# Editing a nanobody against a HicB family antitoxin

The starting design is a 113-residue nanobody set against a mostly loop-built surface of its target, a type II toxin-antitoxin system HicB family antitoxin from unclassified Planctomycetaceae.

Target sequence: MTNLSAKNGSEEFKPLPQAAAESPVFSLNVHVCRTGEGVEAQAANLPGFSCCAADERTALQKLLAAVKNHVAGCLARGEVIEWIDPPKEPEDGMQHRVIPFHL

Starting nanobody: QVQLQESGGGLVQAGGSLRLSCAASGNIFSLLVMGWYRQAPGKEREFVAAITWGGTTYYADSVKGRFTISRDNAKNTVYLQMNSLKPEDTAVYYCASLIRPYWGQGTQVTVSS

Co-folded model of the target and the binder:
Amino acid sequence: MTNLSAKNGSEEFKPLPQAAAESPVFSLNVHVCRTGEGVEAQAANLPGFSCCAADERTALQKLLAAVKNHVAGCLARGEVIEWIDPPKEPEDGMQHRVIPFHL
Amino acid sequence: QVQLQESGGGLVQAGGSLRLSCAASGNIFSLLVMGWYRQAPGKEREFVAAITWGGTTYYADSVKGRFTISRDNAKNTVYLQMNSLKPEDTAVYYCASLIRPYWGQGTQVTVSS
């Protein structure tokens, strides 16, 4: 968690200046790597989400759909979203992607 | 890091209406999904309603059609309009953030028959 700017309890926390330029989004952090026959994508800030596909675009689309379905299910049941903060660091050979989606 | 203050609770007769407010402040990421929960004496806290920053809403079956959650993002305030109140709606109502759980202090709603 990196957005804290003031002592808790003595002053309201205010959004960072860059947040005022756009509507806020949930940012999914993803690690990708090539495998023998395609791309593996895994969420770095939600536990238990990964997928494989023939190319990166397809892997990311599948992963995002699964995450969106999970988030909607959590909210429908009033459950906290179990996100990981800070996101996991990529293992060697993995690249990092950020996929925003609106809530 | 997130502060939540509920208001608007009170005593109301069955069939009546009440509007709760939750003034929120803090990290905007934590405010992306807000909700209401309630706890009656001797019972576990239960989910009532949730709303996303974009306005998508979710309701517990027990309140669907009677309660409406809304938010004013410019004021960082979340509302719960409660209509057709029943004695079984009597509870302490809590405002909460759902991305990173923070809770308000609660406001008492008492519905008399």
């Amino acid at each position: 968690m990196t957005n804290l700017s003031a002592k808790n309890g003595s002053e309201e926390f205010k959004p960072l200046p860059q947040a005022a330029a756009e509507s806020p989004v949930f940012s999914l952090n993803v690690h990708v790597c090539r495998t023998g026959e395609g791309v593996e994508a895994q969420a770095a800030n939600l536990p238990g989400f990964s997928c494989c596909a023939a190319d990166e675009r397809t892997a990311l689309q599948k992963l995002l759909a699964a995450v969106k379905n999970h988030v909607a299910g959590c909210l429908a049941r009033g459950e906290v979203i179990e996100w990981i903060d800070p996101p996991k660091e990529p293992e060697d050979g993995m690249q990092h992607r950020v996929i925003p989606f609106h809530l | 890091q997130v502060q939540l203050q509920e208001s608007g609770g009170g005593l109301v007769q069955a069939g009546g209406s009440l509007r709760l407010s939750c003034a929120a402040s803090g990290n905007i990421f934590s405010l992306l999904v807000m909700g209401w929960y309630r706890q009656a004496p001797g019972k576990e806290r239960e989910f009532v309603a949730a709303i996303t920053w974009g306005g998508t809403t979710y309701y517990a079956d027990s309140v669907k059609g009677r309660f409406t959650i809304s938010r004013d993002n410019a004021k960082n305030t979340v509302y719960l309009q409660m209509n057709s109140l029943k004695p079984e709606d009597t509870a302490v109502y809590y405002c909460a953030s759902l991305i990173r759980p923070y809770w308000g202090q609660g406001t008492q709603v008492t519905v008399s028959s």

Numbering runs sequentially along each chain, without an antibody scheme. The binder's CDR1 and CDR2 loops reach the target's P24, L103 and a helix carrying L75 and A76. Framework residues Y37 and F47 meet the target around G78, while CDR3 follows it from G78 to D85.

Every structure and effect here comes from computer prediction, with no experiment to confirm it. Each variant makes one swap in the baseline, the best design so far.

## I to M at position 99

The binder's I99, in CDR3, rests against the target's W83. Swap in M and the binder ends up with stronger predicted binding, making this the new baseline.

M99 keeps W83 and also reaches the target's L103, probably because its unbranched chain is longer and more flexible. The binder's L98 gains the target's L75, while its P101 lets go of V80.

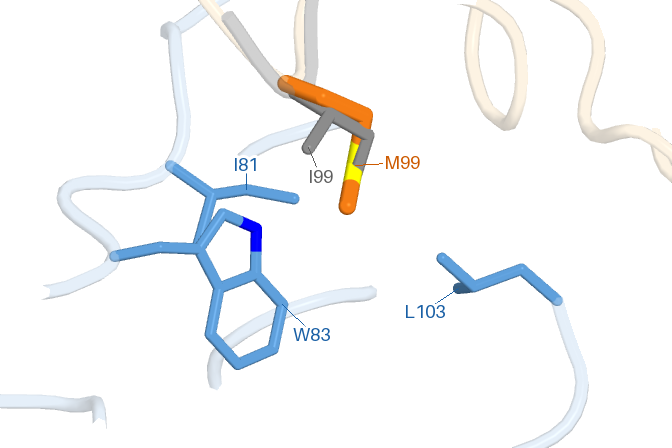
I to M at position 99 beside I81, W83 and L103, with the old side chain gray, the new one orange and target residues blue. Here and below, any dashes link polar atoms that lie close in one sampled model; the text goes by what most predictions agree on, which may be fewer bonds.

## R to Y at position 100

The binder's R100 forms a salt bridge with the target's D85. The predicted effect of Y here is highly unfavorable.

No reliable binding arrangement emerges. Tyrosine has no positive charge to offer D85, a likely cause.

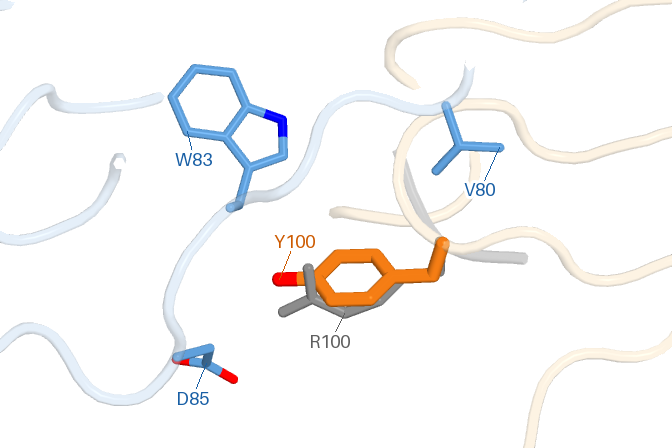
R to Y at position 100, laid onto the baseline pose near the target's V80, W83 and D85.

## T to D at position 52

In the starting design, T52 of CDR2 touches the target's L103. Judged against the baseline, D brings a large reduction in predicted binding.

The complex is too uncertain to read. A negative charge may be unwelcome beside this greasy residue, which also ends the target chain.

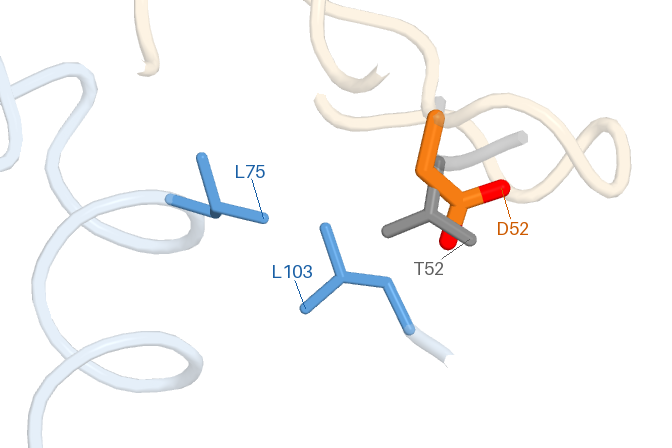
T to D at position 52, with the target's L75 and L103.

## F to I at position 29

The binder's F29, in CDR1, lies against the target's F26 and W83. The I variant is predicted to be better able to bind, and it becomes the baseline.

I29 keeps only F26, but the binder's M99 now touches F26 too. The smaller hydrophobic side chain may leave methionine room to settle in.

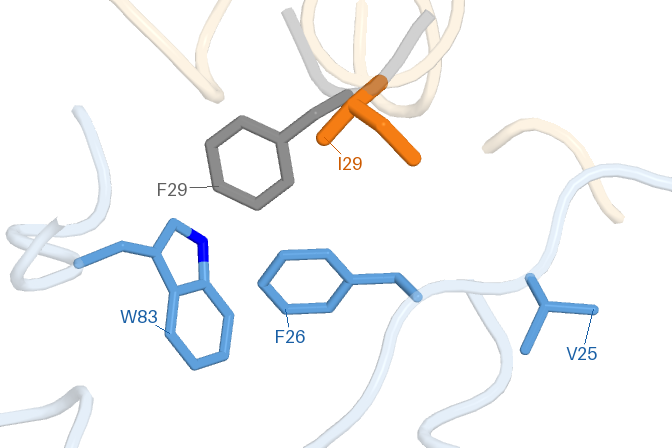
F to I at position 29, with the target's V25, F26 and W83.

## V to T at position 33

The binder's V33 sits against the target's L75 and L103. T makes predicted binding much weaker.

The model finds no convincing placement. Threonine is about valine's size, which points to its hydroxyl as a poor match for two leucines.

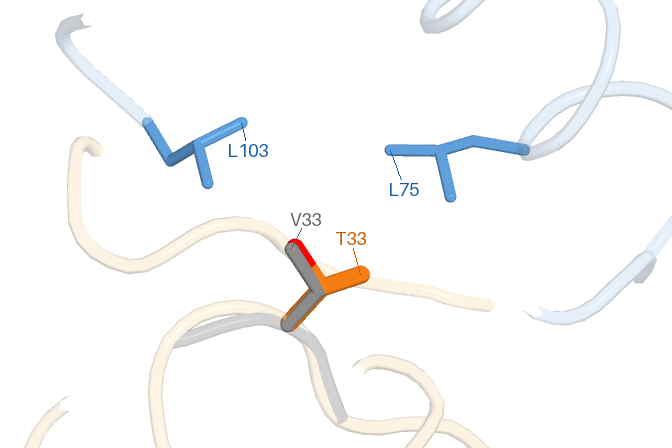
V to T at position 33, overlaid on the baseline pose with the target's L75 and L103.

## M to I at position 99

The binder's M99 now touches the target's F26, W83 and L103. When you put I back, this time alongside I29, predicted affinity falls, so M stays.

I99 holds F26 and W83 but misses L103, again suggesting that reach matters. The binder's L98 also loses the target's L75 and G78, although its P101 regains V80.

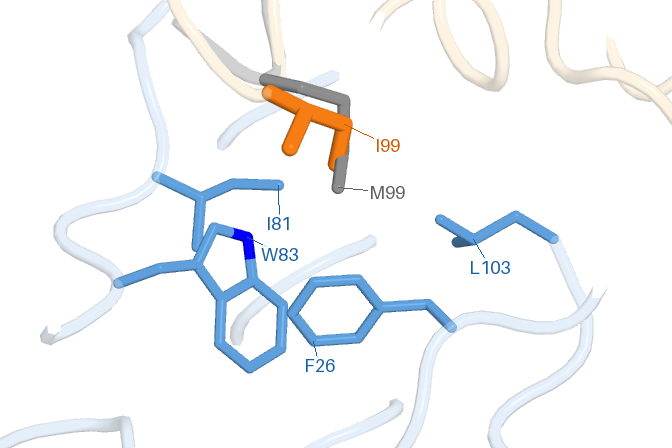
M to I at position 99, with the target's F26, I81, W83 and L103.

## L to Y at position 98

The binder's L98 nestles against the target's L75 and G78, and their backbones share a hydrogen bond at the target's I81. Swap in Y and the result is expected to be a far weaker binder.

Y98 keeps all of these and adds the target's E79, but the nanobody shifts and its Y37 stops resting on G78. The ring is probably too bulky.

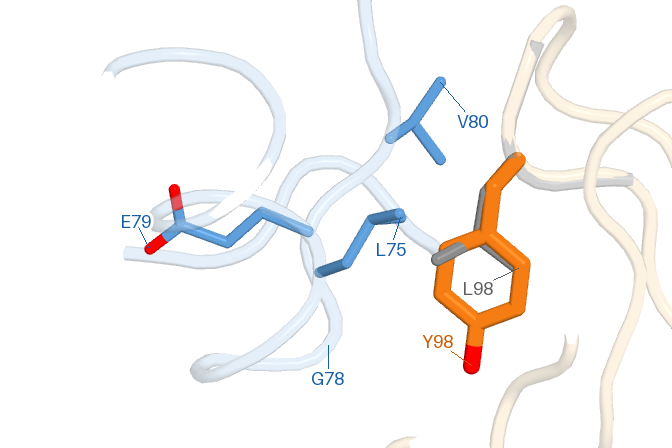
L to Y at position 98, with the old binder laid onto the new pose by the target's L75, G78, E79 and V80.

## I to S at position 29

The binder's I29 leans on the target's F26. For predicted binding, S is strongly unfavorable.

S29 has no lasting contact. The binder's R100 sits more snugly on the target's D85, but V33, Y37 and F47 lose packing against the target's L103, G78 and R77, respectively. Serine seems too small and polar to anchor this loop.

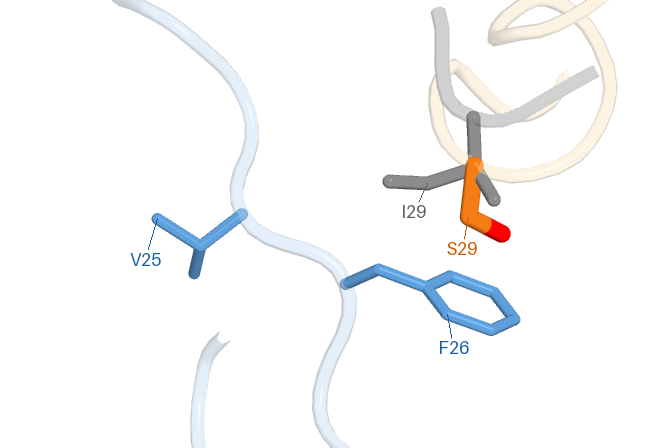
I to S at position 29, with the target's V25 and F26.

## L to R at position 98

The baseline still has L98 against the target's L75 and G78. The effect of R on computed binding is a steep reduction.

The pose becomes uncertain. Like tyrosine, arginine may be too large here, and it also brings charge to a nonpolar contact.

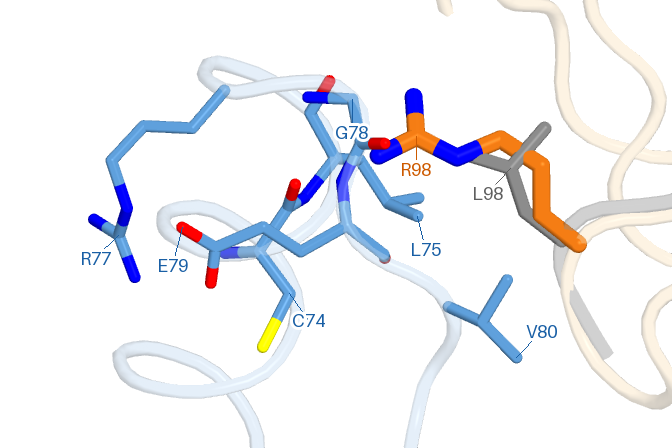
L to R at position 98, laid onto the baseline pose near the target's L75, G78, E79 and V80.

## R to L at position 100

The binder's R100 remains paired with the target's D85. The L variant is predicted to be much less able to bind.

L100 touches the target's W83 instead, and the nanobody moves. Its P101 picks up V80 on the target, but its L32, V33 and F47 lose P24, L103 and R77, respectively. Both uncharged replacements suggest that the salt bridge helps position the binder.

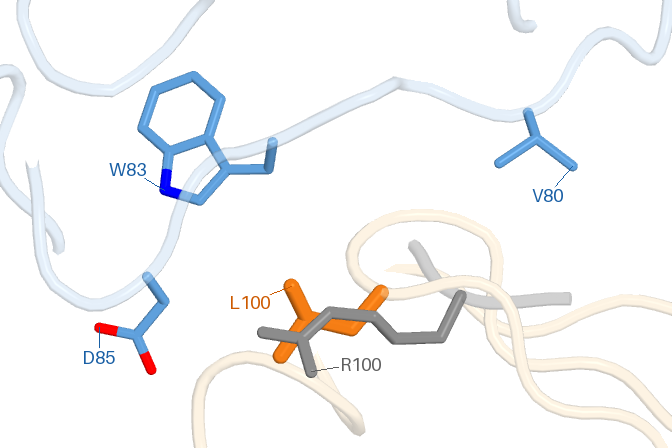
R to L at position 100, with the target's V80, W83 and D85.

## I to D at position 28

The binder's I28, in CDR1, covers the target's P24. D makes modelled binding far weaker.

No dependable pose results. A short, charged side chain is probably a poor partner for proline's nonpolar ring.

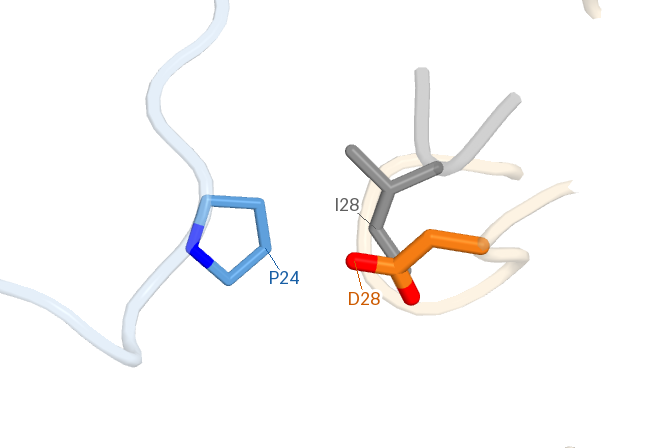
I to D at position 28, overlaid on the baseline pose beside the target's P24.

## Y to L at position 58

The binder's Y58, in CDR2, lies across L75 and A76 of the target's helix. When you put L there, predicted affinity drops sharply.

The model cannot settle the complex. Leucine is hydrophobic, but may lack the broad face needed to cover this patch.

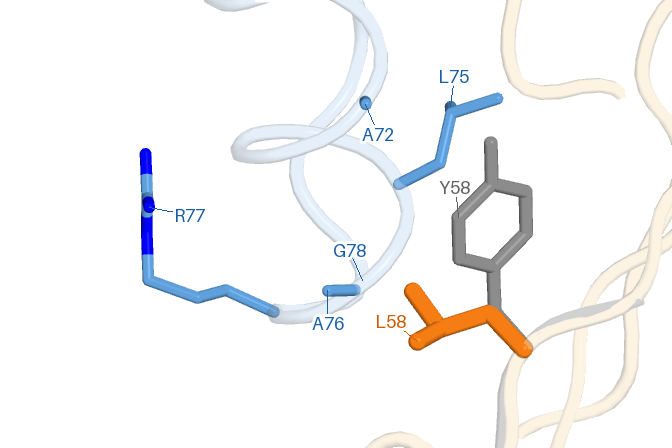
Y to L at position 58, laid onto the baseline pose by the target's A72, L75 and A76.

## S to I at position 97

The binder's S97, in CDR3, only grazes the target's V80. Swap in I and predicted binding ends up much weaker.

I97 finds no consistent partner, and the nanobody shifts. The contacts don't explain the loss, though added bulk might disturb the base of CDR3.

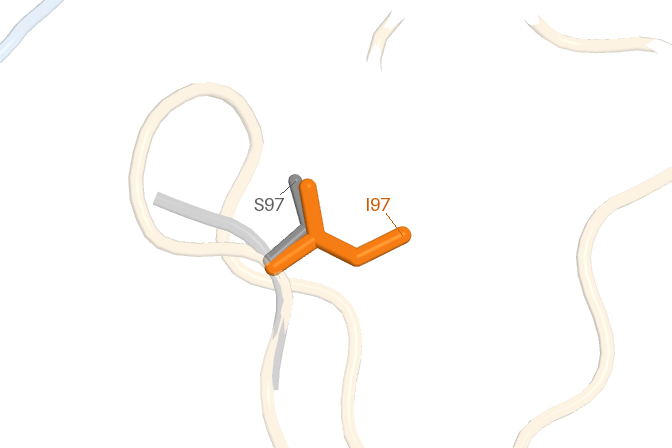
S to I at position 97, with the old binder laid onto the new pose and no target residue close enough to draw.

## V to I at position 33

The binder's V33 bridges the target's L75 and L103. The computed effect of I is unfavorable.

I33 touches both leucines, so the contacts give no explanation. The extra carbon may crowd a snug site.

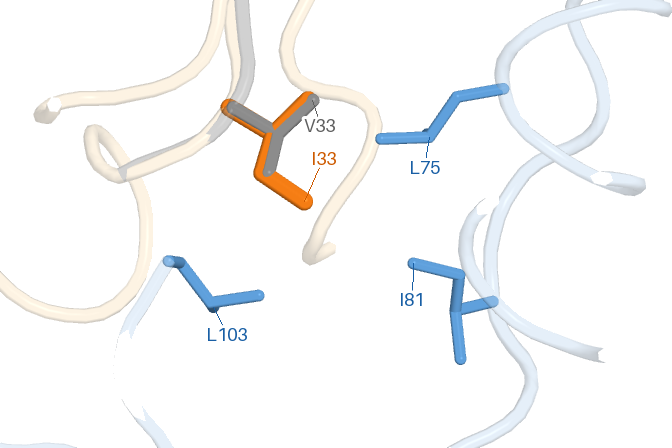
V to I at position 33, with the target's L75, I81 and L103.

## V to H at position 33

The same V33, between the target's two leucines, now becomes H. Against the baseline, the predicted effect is a large reduction in binding.

H33 keeps L75 but loses L103, and the binder's G54 loses its backbone hydrogen bond to L103. Histidine is both bigger and more polar than valine, and the other swaps here suggest that each trait has a cost.

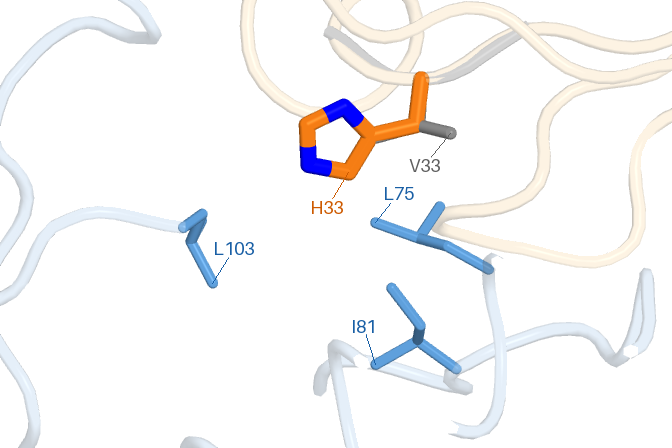
V to H at position 33, with the old binder laid onto the new pose near the target's L75, I81 and L103.

## A to L at position 50

The binder's A50, in CDR2, just brushes the target's L75. The L variant is expected to be far less able to bind.

L50 makes fuller contact with L75, and the binder's P101 gains the target's V80. However, the binder's V33, Y37 and L98 lose packing against L103, G78 and L75, respectively. Leucine appears to gain its contact by crowding its neighbors.

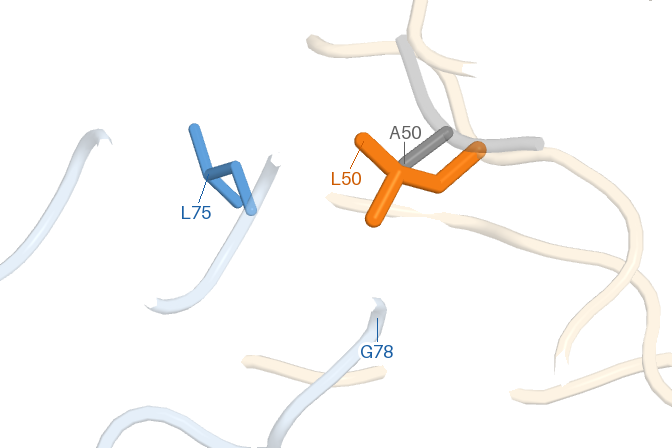
A to L at position 50, with the target's L75 and G78.

## What this target wants

The best design carries two swaps, I to M at position 99 and F to I at position 29. Its interface is confidently modelled, and its predicted binding is far better than the start's.

Final nanobody: QVQLQESGGGLVQAGGSLRLSCAASGNIISLLVMGWYRQAPGKEREFVAAITWGGTTYYADSVKGRFTISRDNAKNTVYLQMNSLKPEDTAVYYCASLMRPYWGQGTQVTVSS

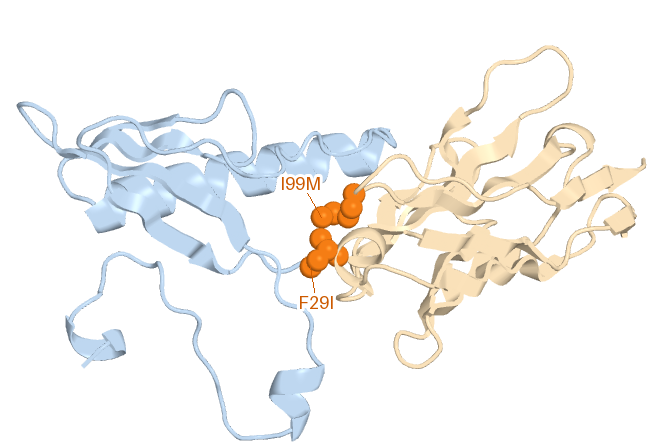
The final complex, with the target pale blue, the binder pale orange and the changed side chains as orange spheres.

The predictions favor closely fitted hydrophobic side chains. On the binder, that means I28 over the target's P24, a medium-sized I29 against F26, and a long, flexible M99 spanning F26, W83 and L103. Around the target's L75, they favor a small, nonpolar V33, a moderately sized L98 and an aromatic Y58. At position 100, they prefer a positive arginine facing the target's D85.

The binder's L32, Y37, F47, W53 and G54 also contact the target, but no variant tests them.

The predictions argue against added polarity or charge at binder positions 28, 29, 33 and 52, and against extra bulk at 33, 50, 97 and 98. A new contact is no guarantee of better predicted binding, especially when it displaces those already there.